The target is an MPN domain-containing protein from Chloroflexota, and the sequence used may represent only one domain of it.

Target sequence: MSAKTVYLPRTIAEQMIAHAREGKPEEICGLVAGDASGRPVALFRVPNIATNKIITYHMDPHAQLQAFREMESRGWQLHGIYHSHPATQAYPSETDRGLAFDPFDNQPLYPDTIYYIISLADETRPVIRGFLLPDPDTIEEVHIEIEDE

The site combines a helix, which exposes nonpolar side chains among polar and charged ones, with neighbouring loops. The binder is a helical miniprotein of 93 residues.

Starting design: MSAFEQAFEFIVILHEYKPGEDVTKELEEVLKNASLEGQLQILSVLRSAVNNMLFELEMAGDDSPVVKEMKAILKKLDKLAKEKEEEYKKHNQ

Binder helix 1 lies along the target helix from Pro61 to Glu72. Helices 3 and 4 meet the target loop around Asp102 and Phe104, and helix 3 also reaches target Ala50 and Thr51. All structures and binding effects described here are predictions, not experimental observations. Each mutant is built on the current lead, initially the starting design, and every swap is in the binder.

After Gln41→His, the binder is predicted to hold the target about as tightly as the current lead does. The glutamine in helix 3 only grazes target Leu109, whereas histidine hydrogen-bonds to its backbone. The new bond brings no evident benefit, and Gln41 stays.

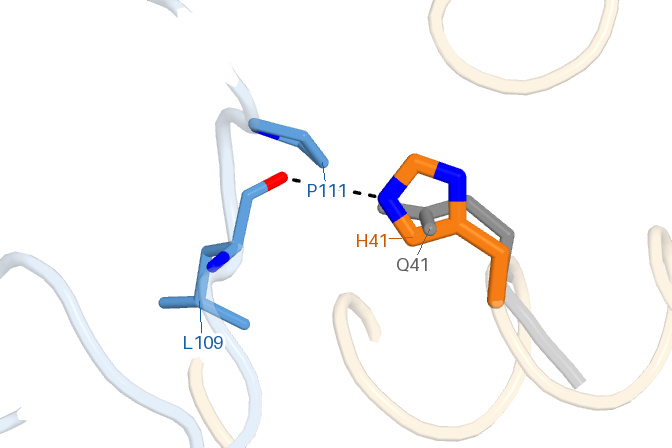
Gln41→His beside target Leu109 and Pro111, with the old side chain in gray, the new one in orange and target residues in blue. In every panel, a dashed line is a polar contact in that particular model; the text goes by what most predictions agree on, which may be fewer bonds.

The thing to know about Ile11→Tyr/Val12→Gly is that it greatly weakens the modelled interaction. In the lead, both helix 1 residues rest against target Pro61, and Val12 also meets target His62 and Leu65. The mutant cannot be placed reliably on the target. Tyrosine may crowd this patch, while glycine removes a nonpolar side chain and may loosen the helix, but their effects cannot be separated.

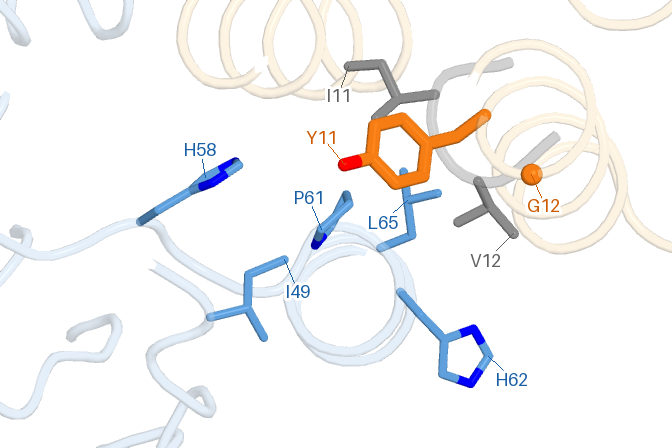
Ile11→Tyr/Val12→Gly near target Pro61, His62 and Leu65.

With Glu56→Lys, the predicted association deteriorates sharply. The glutamate in helix 3 lies against target Ala50 and Thr51, hydrogen-bonding to the threonine's backbone and side chain. With lysine, no dependable binding arrangement emerges. This loop probably needs a hydrogen-bond acceptor, which the charged amino group cannot supply.

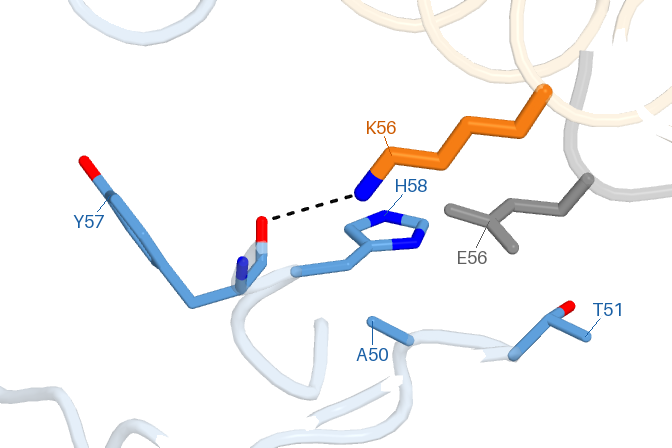
Glu56→Lys near target Ala50, Thr51 and His58.

Adding Gln41→Leu/Arg47→Ser is expected to make binding much weaker. Binder Arg47, in helix 3, forms salt bridges with target Asp102 and Asp105 and leans on Phe104. Neither replacement keeps a persistent contact, and binder Val12 loses target Leu65. Removing a positive charge beside an acidic loop is the likelier cause, although neither swap is tested alone.

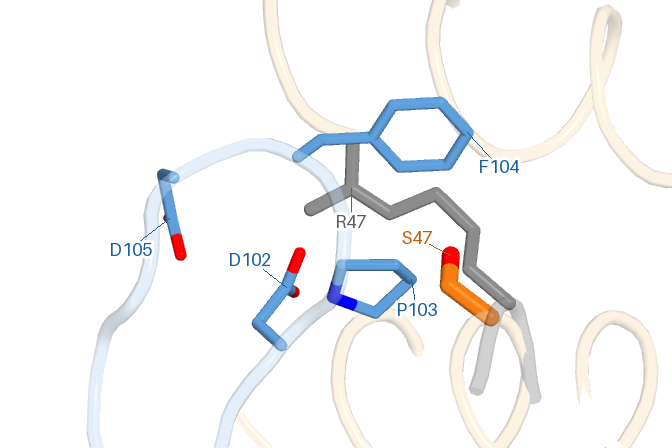
Arg47→Ser beside target Asp102, Phe104 and Asp105.

After Phe4→Glu, the modelled binder grips about as firmly as the current lead. The phenylalanine in helix 1 sits against target Phe68, Leu78 and Tyr110. The mutant docks differently, with glutamate touching target Leu65 and forming a salt bridge with Arg69. These contacts may offset the lost aromatic packing, but the swap is not kept.

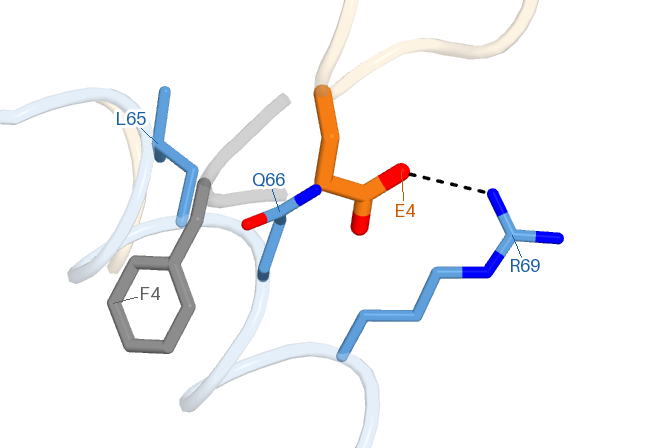
Phe4→Glu near target Leu65, Gln66 and Arg69, with the old binder laid onto the new pose.

The main point about Leu46→Ile is that it strengthens the predicted interaction, and this mutant becomes the current lead. Neither side chain at this helix 3 position consistently touches the target, so the contacts do not explain the gain. A change in the binder's internal packing is one possibility.

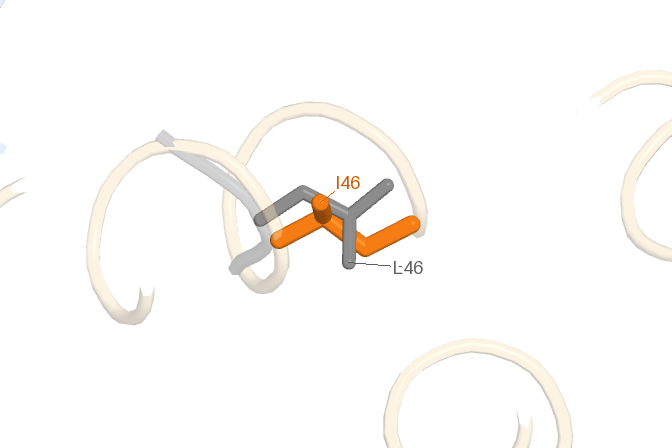
Leu46→Ile, with no target residue close enough to be drawn.

With Glu16→Leu, the computed association seems to deteriorate. The glutamate in helix 1 hydrogen-bonds to target His62, whereas leucine merely rests against it. Nonpolar contact appears to be a poor substitute for a polar bond to the imidazole ring.

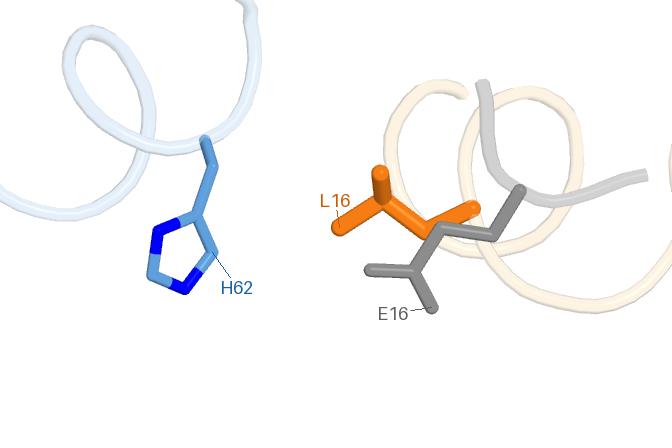
Glu16→Leu beside target His62.

Adding Glu16→Asp should make predicted binding tighter, and it joins Ile46 in the current lead. Aspartate preserves the hydrogen bond to target His62 with a side chain one methylene shorter. Because the partner is unchanged, the gain may reflect better geometry or less flexibility lost on binding.

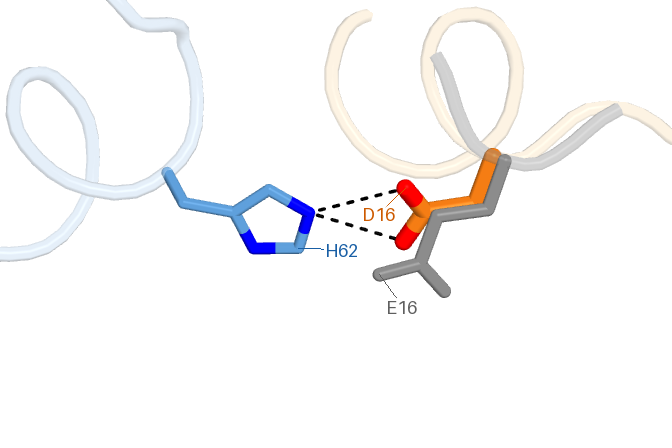
Glu16→Asp beside target His62.

After Phe8→Leu, the binder is predicted to hold on far more loosely than the current lead. Both side chains reach from helix 1 to target Pro61, Gln64, Leu65 and Phe68, but in the mutant, binder Glu5 no longer lies against target Arg69. Leucine may fit this surface less well than the flat ring while offering no polar bond in return.

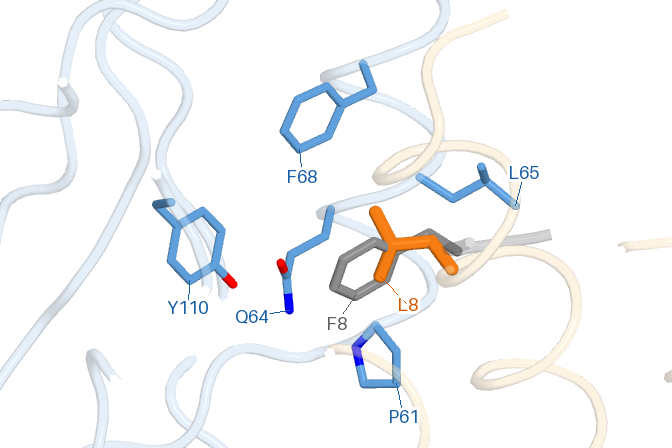
Phe8→Leu among target Pro61, Gln64, Leu65 and Phe68.

What matters about His15→Ile is that it weakens the modelled interaction. Isoleucine retains this helix 1 position's contact with target Pro61 and adds one with His62. The contacts alone therefore do not account for the loss, although a branched, nonpolar side chain may suit the spot less well.

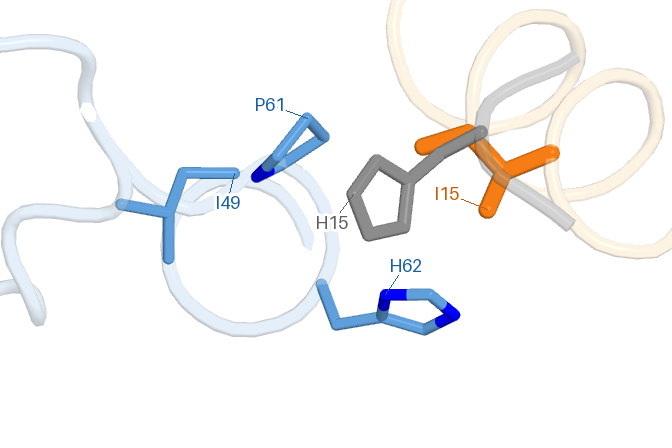
His15→Ile near target Ile49, Pro61 and His62.

With Glu9→Ala, the predicted association seems to hold, and the lead is unchanged. This helix 1 position gives up its salt bridge with target Arg69 and most of its contact with Leu65, while binder His15 gains contact with target His62. The bridge may contribute little, as is common for ion pairs exposed to water.

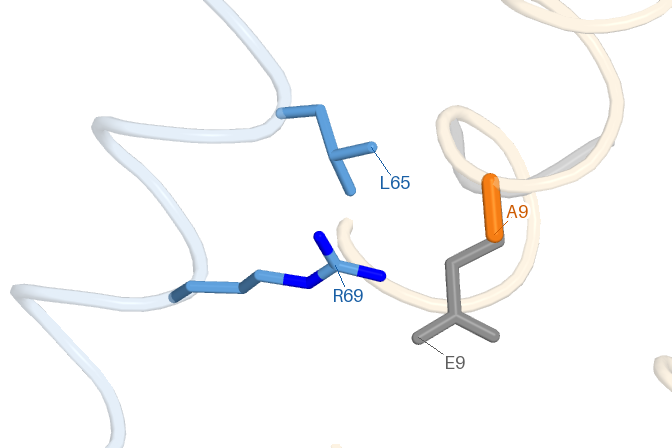
Glu9→Ala beside target Leu65 and Arg69.

Adding Glu5→Met/Phe8→Gln is expected to leave binding about the same, and the pair is not carried forward. Methionine lies against target Phe68, Arg69 and Glu72, removing a charge that attracts Arg69 but repels Glu72. Glutamine keeps the ring's contacts with target Gln64, Leu65 and Phe68 and hydrogen-bonds to the Pro61 backbone. Binder Met1 also reaches target Phe68 and Met71, and binder Gln41 bonds to the backbone of target Leu109. Together, these gains may compensate for the missing ring.

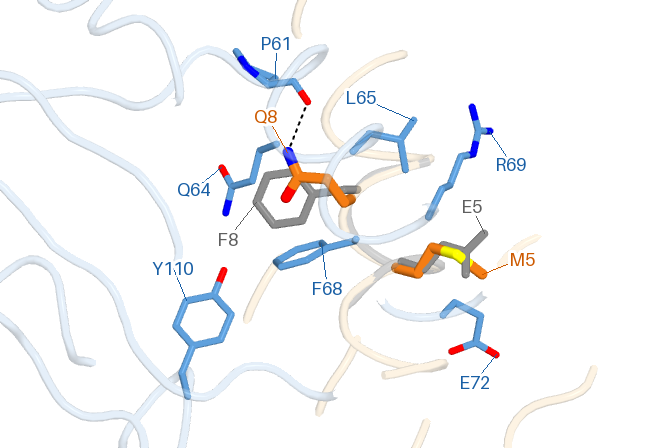
Glu5→Met/Phe8→Gln near target Pro61, Phe68, Arg69 and Glu72.

After Asp16→Glu/Met59→Lys, the modelled binder holds on more loosely than the current lead. Glutamate still hydrogen-bonds to target His62, and both it and binder His15 now press against that residue. In helix 3, lysine loses the methionine's contact with target Thr51. The first swap reverses an earlier gain and probably contributes, while the share of the second is unknown.

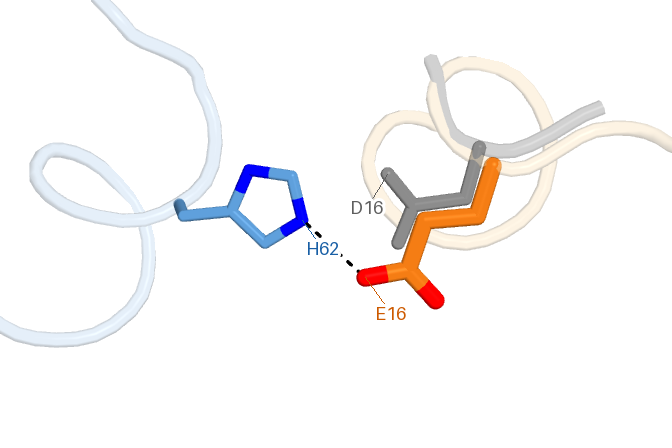
Asp16→Glu beside target His62.

The thing to note about Leu74→Pro is that it severely weakens the predicted interaction. Proline still touches target Phe104, as leucine does, but binder Ser44 loses its hydrogen bond to target Asp102. Lacking a backbone amide hydrogen, proline probably distorts helix 4, and the disturbance may spread to helix 3.

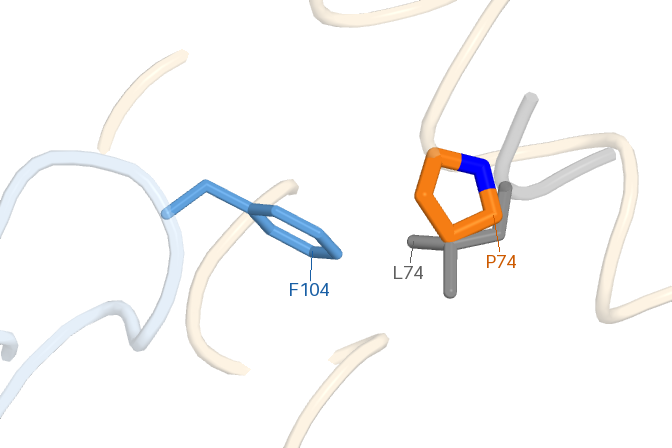
Leu74→Pro beside target Phe104.

With Asn51→Arg, the computed association appears to worsen. The asparagine in helix 3 touches target Pro103, and arginine adds a salt bridge with Asp102 and contact with Phe104. However, binder Arg47 loses its own contact with that phenylalanine, suggesting that the two arginines compete for the same stretch of loop.

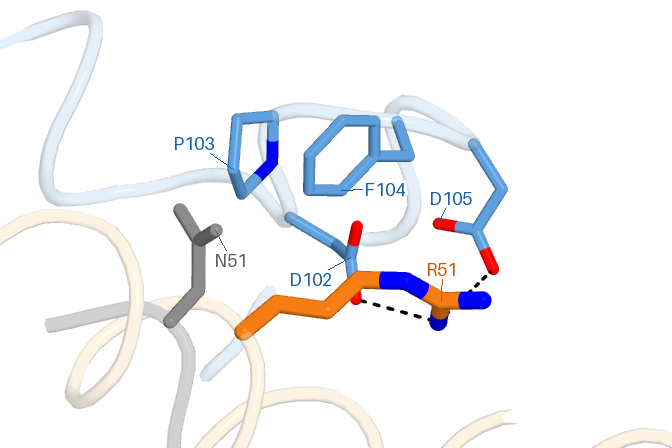
Asn51→Arg near target Asp102, Pro103 and Phe104.

Adding Phe4→Pro/Arg47→Lys should tighten modelled binding, and both swaps enter the current lead. Proline keeps contact with target Phe68 and Tyr110 but not Leu78, and is probably tolerated because it sits near the start of helix 1. Lysine retains the bridge to target Asp102 and the contact with Phe104, loses Asp105 and gains Pro103. Elsewhere, binder Gln41 hydrogen-bonds to the backbone of target Leu109, while binder Ser44 and Val45 settle against target Asp102 and Tyr110, respectively. Helix 3 may thus sit more snugly, although neither swap can be credited alone.

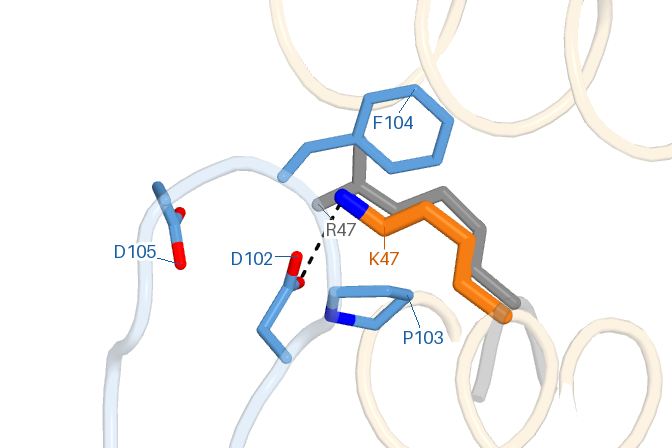
Arg47→Lys beside target Asp102, Pro103, Phe104 and Asp105.

The best design overall carries Phe4→Pro/Glu16→Asp/Leu46→Ile/Arg47→Lys. It is predicted to bind far better than the starting design, and its interface is modelled with confidence.

Final design: MSAPEQAFEFIVILHDYKPGEDVTKELEEVLKNASLEGQLQILSVIKSAVNNMLFELEMAGDDSPVVKEMKAILKKLDKLAKEKEEEYKKHNQ

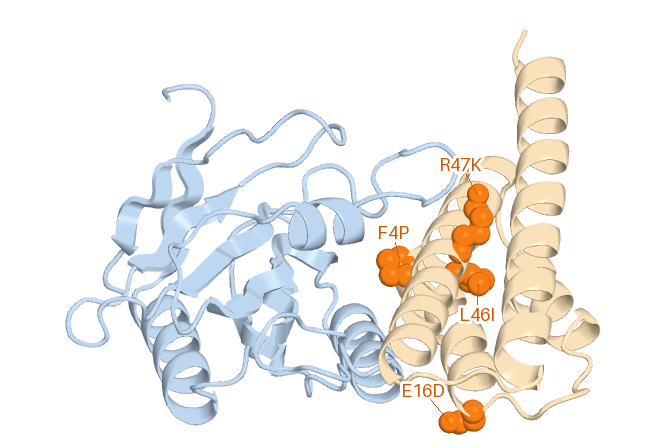
The final complex, with the target in pale blue, the binder in pale orange and side chains that differ from the start as orange spheres.

Against the target helix, the predictions favor close packing from binder Phe8, Ile11 and Val12, histidine at position 15, and a short acidic side chain at position 16 to meet target His62. Glutamine at position 8 is tolerated in the company of Met5, and binder positions 4 and 9 are comparatively permissive. Against the loops, the predictions favor a positive residue at position 47 facing target Asp102, with lysine preferred when paired with Pro4, and an acceptor such as Glu56 facing target Thr51. Isoleucine at position 46 helps without any lasting target contact.

The binder changes to avoid are leucine at position 8 or 16, tyrosine at 11 combined with glycine at 12, isoleucine at 15, serine at 47 combined with leucine at 41, a second arginine at 51, charge reversal at 56 and proline at 74 within helix 4. Overall, the predictions favor intact helices and side chains matched in shape and polarity to their partners over the simple addition of contacts.